# Replacements in an antibody Fv against an Aeromonas NlpC/P60 protein

The target was an NlpC/P60 domain-containing protein from Aeromonas.

Target sequence: MVNCDDLIGTRFEYGGRTPGVALDCYGLLMELYRRAYGISLPDYSSPTSAAEISALMRGQLHLWRPVEDVEPGVVLFMRLGRFTHVAMYLGDDEFIHTSEVTGGVCRERLSNWINRIEGLYRYAAQNPTDHPVCDHQEPSGP

Starting Fv, numbered sequentially along each chain: VH: QITLKESGPTLVKPTQTLTLTCTFSGFSVNTVGLEGSWIRQPPGKALEWLALIDYEDEKANNPSLKSRLTVTKDTSKNQVVLTMTNMDPVDTATYYCARTYDLLAFDYWGQGTLVTVSS VL: DIQMTQSPSSLSTSVGDRVTITCRASQGSRFALAWYQQKPGKAPKLLIYEVNNLQSGVASRFSGSGSGTDFTFTISSLQPEDVATYFCQQLLNNTFTFGQGTKLEIK

The two are predicted to dock like this:
């Protein structure tokens, strides 16, 4: 079981790829895919703006398979202002993301963002039976 | 209190360049997620969006006017500036500045300034 | 080219009546539609954003609905202070577009 609670509060920075130091929304998604599925998502050039991230994500949409159901581990493609933004659904009406607006990695309620959802996706090379978890709770201790 | 205020000339001759300034109070032009826009309204007519600049200095212009419009930001003065070239009498309108913040709608507007273009 | 068309262009009705104004987009996104009130000599005031969300401080008699290219603005019970021009607006393809307006008067 993968815990992502240690990612909360990681500072936002465009092009950030280092958990605990700095992440952008795609960098967070890369780390979540590595933890949950053991998949290394493609790393793109270092974007410097929301516009550049949006263009990169729109240009690679063919690598993502649309899905019908909102389930834990599903990737949310959503609008953040004029631009495309990405996040991961955690279950229980919560998703995890980071942006310059939030300043860092945080959880938010999907119901508060429902009018901004553009699509639901999984990475096309992902195994359909994979069951990603980013648990609110720490794993049980000894 | 959040306010926006337009300033600049109220009379401009045909072919001249119009420069309008919007001064923001109660928030910074660099607020993350903020976009400042210019919108005009000819007397008795519909609103027409002109241009925006956001907190990252990314810009967008109305495609029908894009060659005539420049929008810039002066962070030291907390201002957004519109420049519109080659003014014509059909450009006579009230010019508003307005903002978006995390919304796709203009939640705060200036009071507007009437700009008349005539010989 | 993206166009917003409102109906009716003007409307005269009585205090207490239900008012309905429609907005049709030539190409639309249901997630980016807003409604504004504008009184003579004043800047527009945002009433509704993202189709159906009431802006803070706006009276509950105002509401919005719709999807696709067809959107509706409603005043459940017209008040004297609601005399104004009403505009729809959307964002599509990085461009904000406004409807031509509906002038609302009281008989």
């Amino acid at each position: 079981m993968v815990n992502c609670d240690d990612l909360i509060g990681t500072r936002f920075e465009y092009g950030g790829r280092t958990p605990g130091v700095a992440l952008d929304c795609y960098g967070l998604l890369m780390e979540l895919y590595r933890r949950a599925y053991g998949i290394s998502l493609p790393d793109y050039s270092s974007p410097t703006s929301a516009a550049e991230i949006s263009a990169l994500m729109r240009g690679q949409l063919h690598l993502w398979r649309p899905v019908e159901d909102v389930e834990p581990g599903v990737v949310l493609f959503m609008r953040l202002g004029r631009f495309t933004h990405v996040a991961m659904y955690l279950g229980d009406d919560e998703f995890i993301h980071t942006s310059e607006v939030t300043g860092g990695v945080c959880r938010e309620r999907l119901s508060n963002w429902i009018n901004r959802i553009e699509g639901l996706y999984r990475y096309a090379a992902q195994n359909p039976t994979d069951h990603p978890v980013c648990d609110h709770q720490e794993p049980s201790g000894p | 209190q959040i306010t926006l205020k337009e300033s600049g000339p109220t009379l401009v001759k045909p072919t001249q360049t119009l420069t309008l300034t919007c001064t923001f109070s109660g928030f910074s032009v660099n607020t993350v997620g903020l976009e400042g826009s210019w919108i005009r309204q000819p007397p008795g007519k519909a609103l027409e969006w002109l241009a925006l600049i956001d907190y990252e200095d990314e810009k967008a212009n109305n495609p029908s006017l894009k060659s005539r419009l420049t929008v810039t930001k002066d962070t030291s003065k907390n201002q957004v500036v519109l420049t519109m070239t080659n003014m014509d009498p059909v450009d006579t309108a009230t010019y508003y500045c307005a903002r978006t913040y995390d919304l796709l709608a203009f939640d705060y507007w200036g009071q507007g300034t009437l700009v008349t273009v005539s010989s | 080219d993206i166009q917003m068309t409102q109906s009716p262009s003007s409307l005269s009705t009585s205090v207490g009546d239900r008012v309905t104004i429609t907005c049709r987009a030539s190409q639309g996104s249901r997630f980016a539609l807003a409604w504004y009130q504008q009184k003579p000599g004043k800047a527009p005031k945002l009433l509704i954003y993202e189709v159906n969300n009431l802006q803070s401080g706006v009276a509950s008699r105002f509401s919005g609905s719709g999807s696709g290219t067809d959107f509706t603005f409603t005043i459940s019970s017209l008040q004297p202070e609601d005399v104004a021009t009403y505009f729809c607006q959307q964002l599509l393809n990085n461009t904000f577009t406004f409807g031509q307006g509906t002038k609302l008067e009281i008989k």

All structures and binding outcomes were predicted by computation, and none was measured.

## Heavy-chain L104H

Heavy-chain L104H weakened predicted binding. The leucine had rested against target R79 and G81, whereas the histidine could not be placed reliably. This patch may prefer a nonpolar side chain. The starting design remained the baseline.

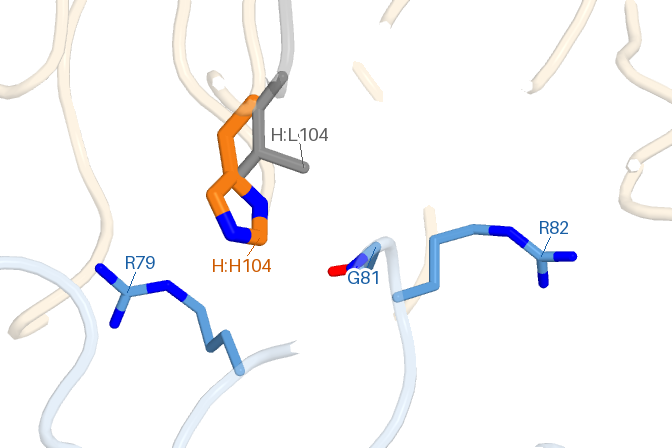
Heavy-chain L104H near target R79, G81 and R82, with the old side chain gray, the new one orange and target residues blue. The close-ups each come from a single predicted structure, whose polar contacts are dashed; the description keeps to bonds found in a majority of the models.

## Heavy-chain E58D

The heavy-chain E58D variant was predicted to be an improved binder and became the baseline. The glutamate had contacted target A51, while the aspartate formed a salt bridge with target R82, a loop residue. Light-chain L91 also gained contact with that arginine. The shorter side chain probably held its carboxylate in a better position for charge pairing.

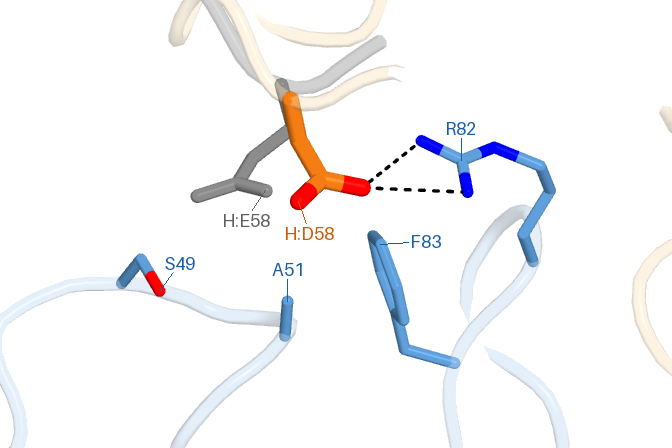
Heavy-chain E58D with target S49, A51, R82 and F83.

## Light-chain R30H

Benchmarked against the baseline, light-chain R30H ranked lower for predicted binding and was dropped. The arginine had lain against target E118 and hydrogen-bonded to the target backbone at I117 and E118. Histidine, shorter and mostly uncharged, made no consistent contact, perhaps for lack of reach. The salt bridge between light-chain E50 and target R79 also disappeared.

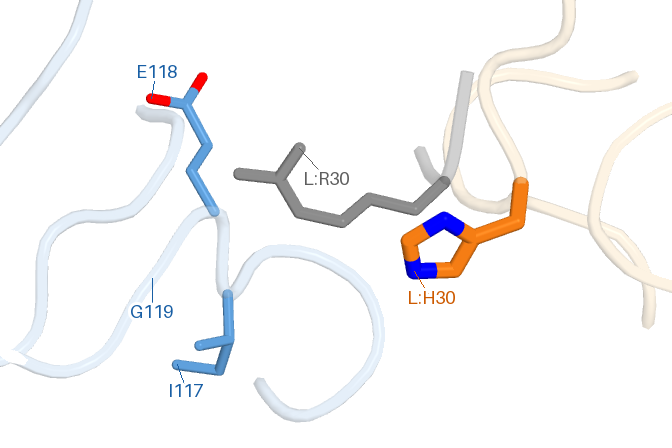
Light-chain R30H with target I117, E118 and G119.

## Heavy-chain Y55V and light-chain L91N

Together, heavy-chain Y55V and light-chain L91N were predicted to be highly detrimental to binding, and neither was kept. The tyrosine had contacted and hydrogen-bonded to target E100, and the leucine had leaned on target R82. Neither new residue had a dependable modelled position. Losing the hydroxyl or the nonpolar packing could have contributed, but the effects were not separated.

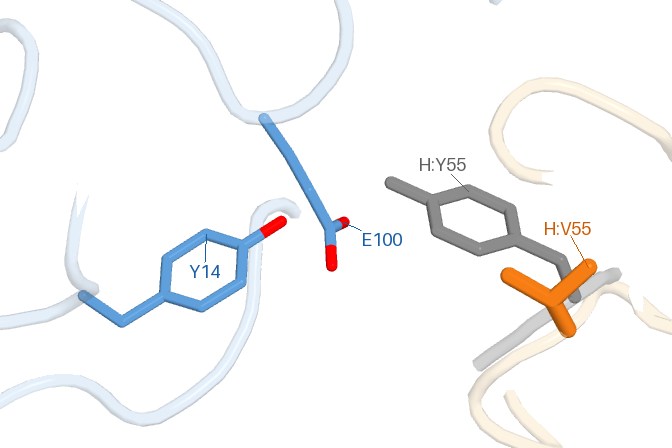
Heavy-chain Y55V with target Y14 and E100.

## Light-chain N94D

Carrying light-chain N94D, the Fv formed a predicted interaction that roughly matched the baseline's, and asparagine was retained. A hydrogen bond to target R82 became a salt bridge. Heavy-chain E35, D54 and D58 already paired with this arginine, so another negative charge may have had little to add.

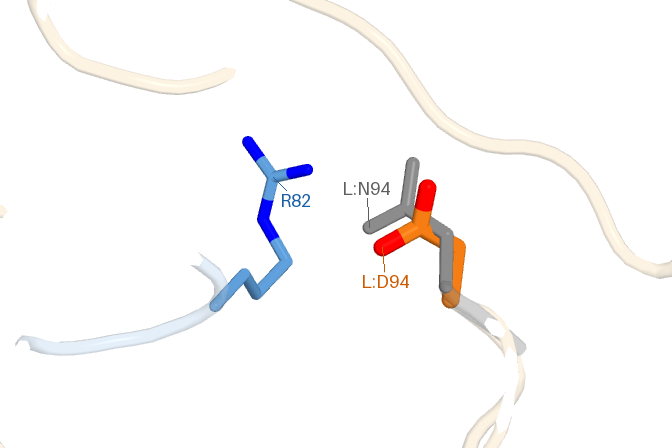
Light-chain N94D with target R82.

## Heavy-chain D54Y and E56K

Heavy-chain D54Y with E56K weakened predicted binding, leaving the baseline unchanged. The aspartate had formed a salt bridge with target R82. The glutamate had touched and hydrogen-bonded to target Y14, although it sat near the like charge of target E100. The new side chains' positions were uncertain. Any relief of repulsion by lysine apparently failed to offset the cost of the pair.

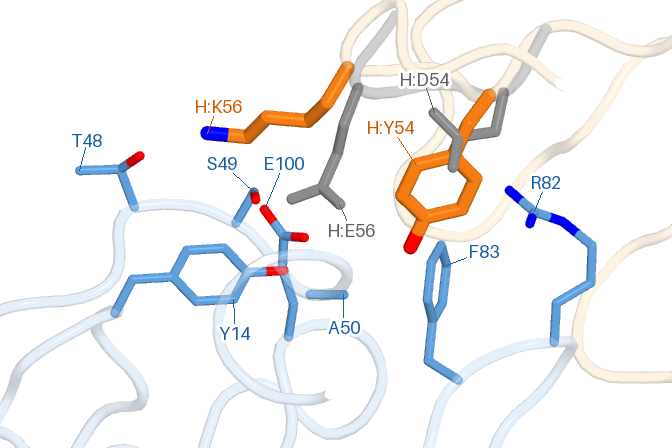
Heavy-chain D54Y and E56K with target residues including Y14, R82 and E100.

## Heavy-chain D102R and light-chain E50T

The variant with heavy-chain D102R and light-chain E50T was computed to be a severely impaired binder and was discarded. Both original acids had formed salt bridges with target R116, on a helix. Light-chain E50 had also paired with target R79 and shared a backbone hydrogen bond with target N115. No reliable arrangement emerged for the new residues, but removing two acids and adding a positive charge beside arginines plausibly spoiled the charge match.

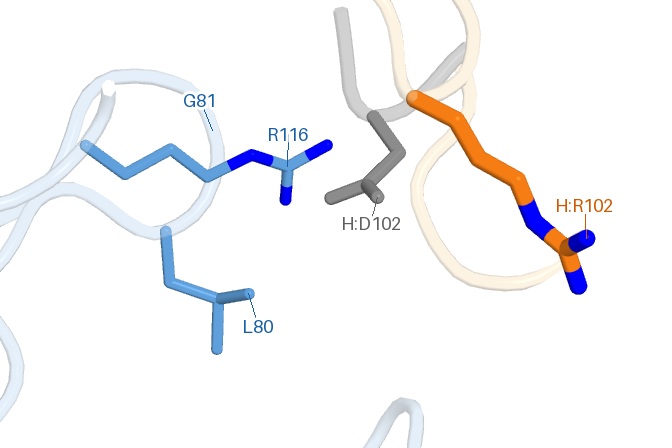
Heavy-chain D102R, laid onto the earlier design's pose, with target L80, G81 and R116.

## Heavy-chain L103E and light-chain F31T

Against the baseline, heavy-chain L103E with light-chain F31T ranked far lower for predicted binding and was not carried forward. The leucine had only grazed target R116, and the phenylalanine had brushed target R79, N115 and E118. Neither replacement could be located with confidence, and such marginal contacts did not explain so large a loss.

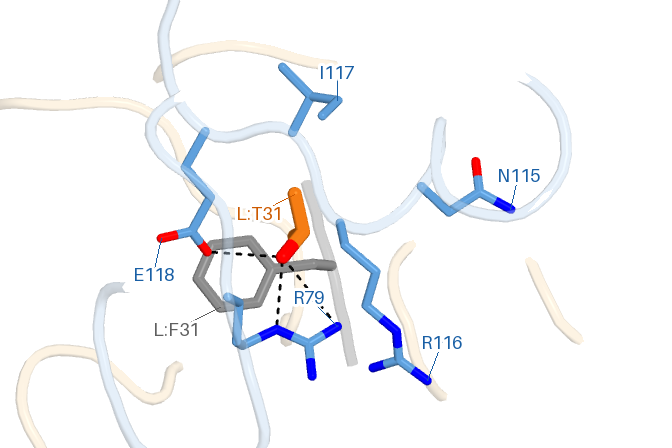
Light-chain F31T with target R79, N115, R116, I117 and E118.

## Heavy-chain D54W and L104E

Heavy-chain D54W with L104E was predicted to be strongly detrimental to binding, so the baseline stood. The aspartate had supplied a salt bridge to target R82, and the leucine had covered target R79, G81 and R82. The new geometry was unresolved. Both positions had featured in earlier predicted losses, consistent with a preference for a small acid at the first and a nonpolar residue at the second.

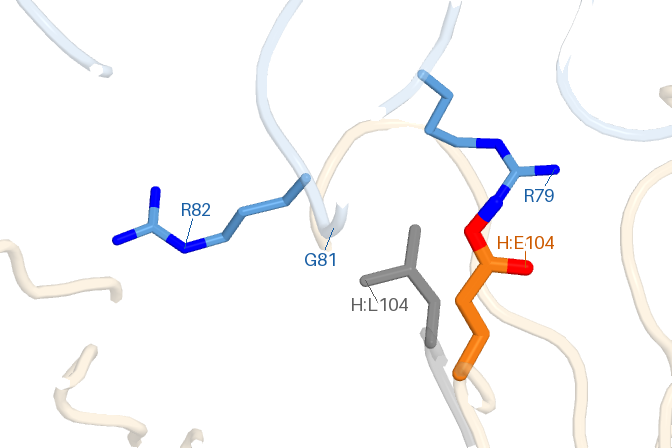
Heavy-chain L104E with target R79, G81 and R82.

## Light-chain F31N

With light-chain F31N, the modelled interaction was stronger, and this variant became the baseline. Where phenylalanine had only skimmed target R79, N115 and E118, asparagine settled against N115. Neighboring light-chain R30 gained a backbone hydrogen bond with target R79. The smaller side chain may have let this antibody loop fit more closely.

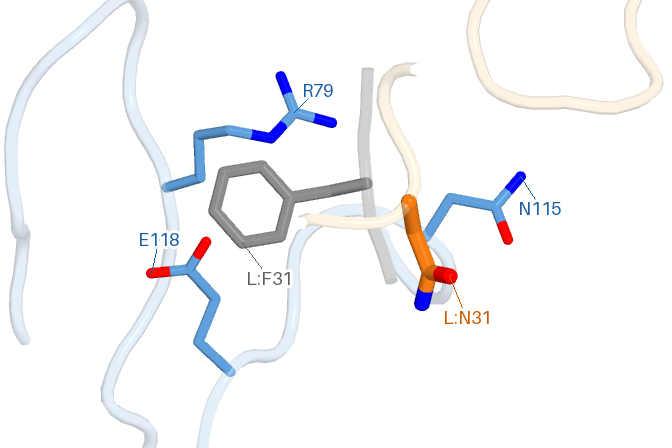
Light-chain F31N with target R79, N115 and E118.

## Heavy-chain V32K and light-chain L91F

Heavy-chain V32K with light-chain L91F improved predicted binding, and both entered the baseline. Valine had contacted target E100 and V101, whereas lysine touched only E100. Phenylalanine preserved the leucine's contact with target R82. Target R79 lost its salt bridge with light-chain E50, but also its potentially repulsive contact with light-chain R30. A positive charge near the target glutamate or an aromatic face beside R82 could each have helped.

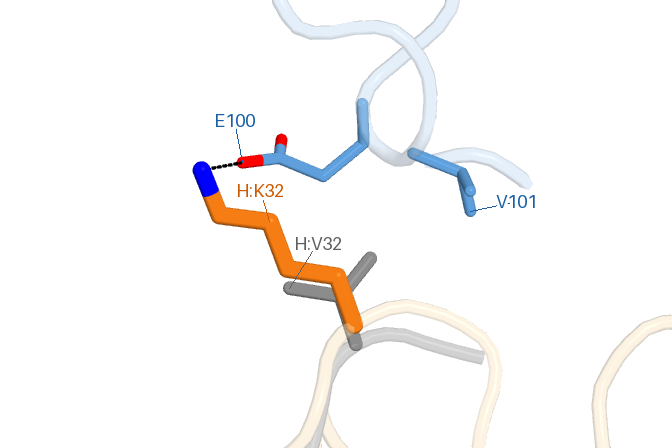
Heavy-chain V32K with target E100 and V101.

## Heavy-chain L103D and light-chain N31L

The variant with heavy-chain L103D and light-chain N31L was predicted to be a roughly equivalent binder and was not adopted. Aspartate, like the leucine before it, scarcely reached target R116, and the new light-chain leucine kept the contact with target N115. Light-chain E50 regained its salt bridge with target R79, while heavy-chain D102 lost contact with target V101. Either both replacements were tolerated or their effects cancelled.

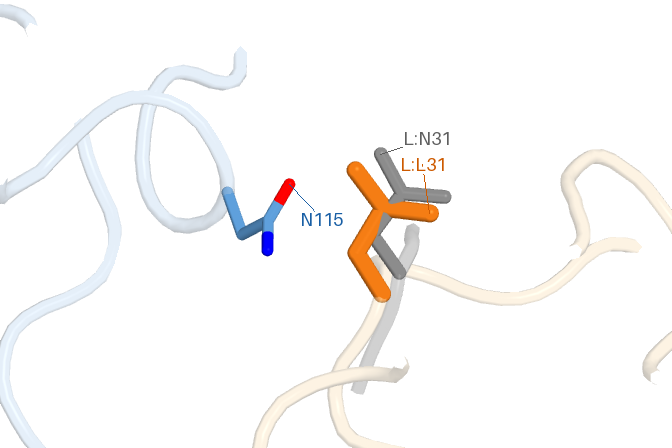
Light-chain N31L with target N115.

## Heavy-chain L52V and D102L

Heavy-chain L52V with D102L ranked above the baseline for predicted binding and replaced it. Valine maintained the contact with target R82. The aspartate, by then unpaired with target R116, had contacted only target V101. Leucine kept that contact and added a backbone-to-backbone hydrogen bond with target G81, suggesting that a nonpolar residue suited the site.

Elsewhere, heavy-chain D58 and L103 gained packing against target F83 and R116, respectively, and light-chain E50 recovered its salt bridge with target R79. Neither replacement could be credited alone.

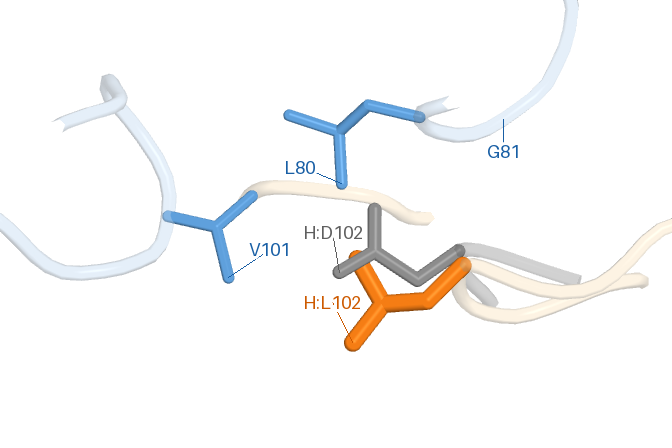
Heavy-chain D102L with target L80, G81 and V101.

## Heavy-chain K32V

Heavy-chain K32V was predicted to be highly detrimental to binding, so lysine stayed. Valine touched target V101 as well as E100, the lysine's only partner, but heavy-chain E56 lost its packing against target Y14. This single replacement isolated the lysine's importance in this baseline. Its charge may have eased the repulsion between heavy-chain E56 and target E100, although no salt bridge was modelled.

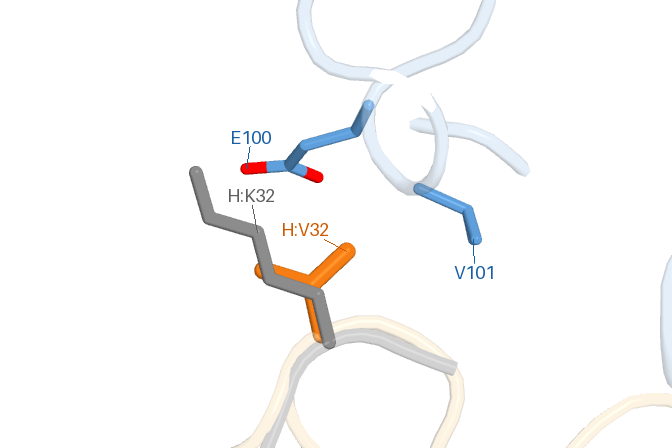
Heavy-chain K32V with target E100 and V101.

## Heavy-chain K32V and V52L

Carrying heavy-chain K32V and V52L, the Fv formed a far weaker predicted interaction than the baseline, which was retained. The valine again added contact with target V101, and heavy-chain E56 again lost packing against target Y14. The leucine did not sustain its predecessor's contact with target R82. Heavy-chain D58 also parted from target F83, and light-chain N94 lost its hydrogen bond to target R82. Because K32V alone had caused a large predicted loss, the share due to V52L remained unclear.

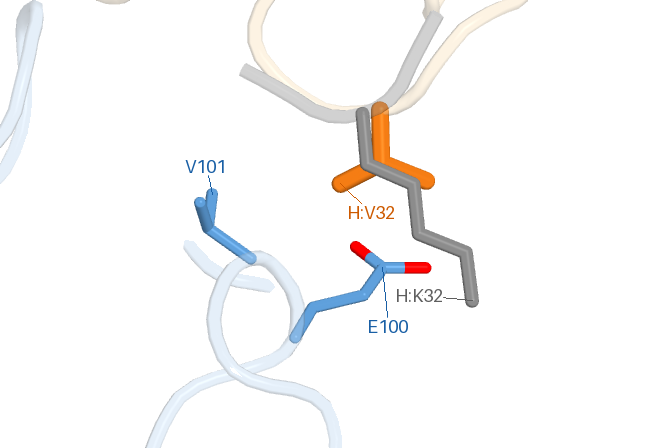
Heavy-chain K32V, one of the paired replacements, with target E100 and V101.

## Combined replacements and target preferences

The best design carried heavy-chain V32K, L52V, E58D and D102L with light-chain F31N and L91F. It ranked far above the start for predicted binding, with moderate confidence in its modelled interface.

Final Fv: VH: QITLKESGPTLVKPTQTLTLTCTFSGFSVNTKGLEGSWIRQPPGKALEWLAVIDYEDDKANNPSLKSRLTVTKDTSKNQVVLTMTNMDPVDTATYYCARTYLLLAFDYWGQGTLVTVSS VL: DIQMTQSPSSLSTSVGDRVTITCRASQGSRNALAWYQQKPGKAPKLLIYEVNNLQSGVASRFSGSGSGTDFTFTISSLQPEDVATYFCQQFLNNTFTFGQGTKLEIK

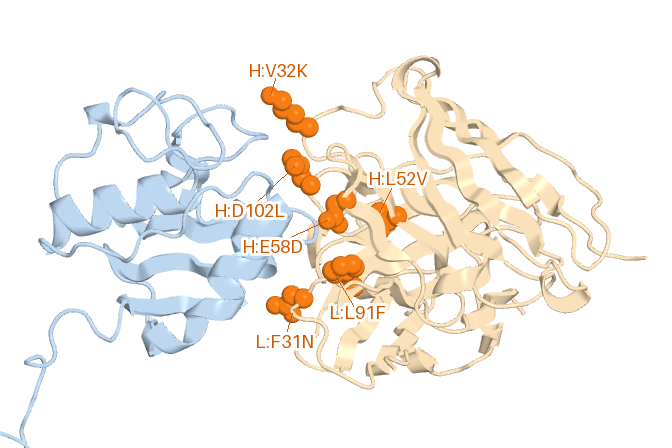
The whole final complex, with the target pale blue, the Fv pale orange and side chains that differ from the start as orange spheres.

The predictions favored surrounding target R82 with acids at heavy-chain 35, 54 and 58, with aspartate preferred over glutamate at 58. Nonpolar heavy-chain V52 and L104 and light-chain F91 packed around that arginine, and a neutral hydrogen bond from light-chain N94 sufficed. Heavy-chain L102 met target G81 and V101, while lysine was strongly preferred over valine at heavy-chain 32, beside target E100.

On the light chain, the favored arrangement had an acid at 50 for target R79 and R116, arginine at 30 for target E118, and asparagine or possibly leucine at 31 against target N115.

The predictions disfavored histidine at heavy-chain 104 or light-chain 30. On the less direct evidence of paired replacements, they also argued against aromatics at heavy-chain 54, an acid at heavy-chain 104, arginine at heavy-chain 102, and giving up heavy-chain Y55, heavy-chain E56 or light-chain E50.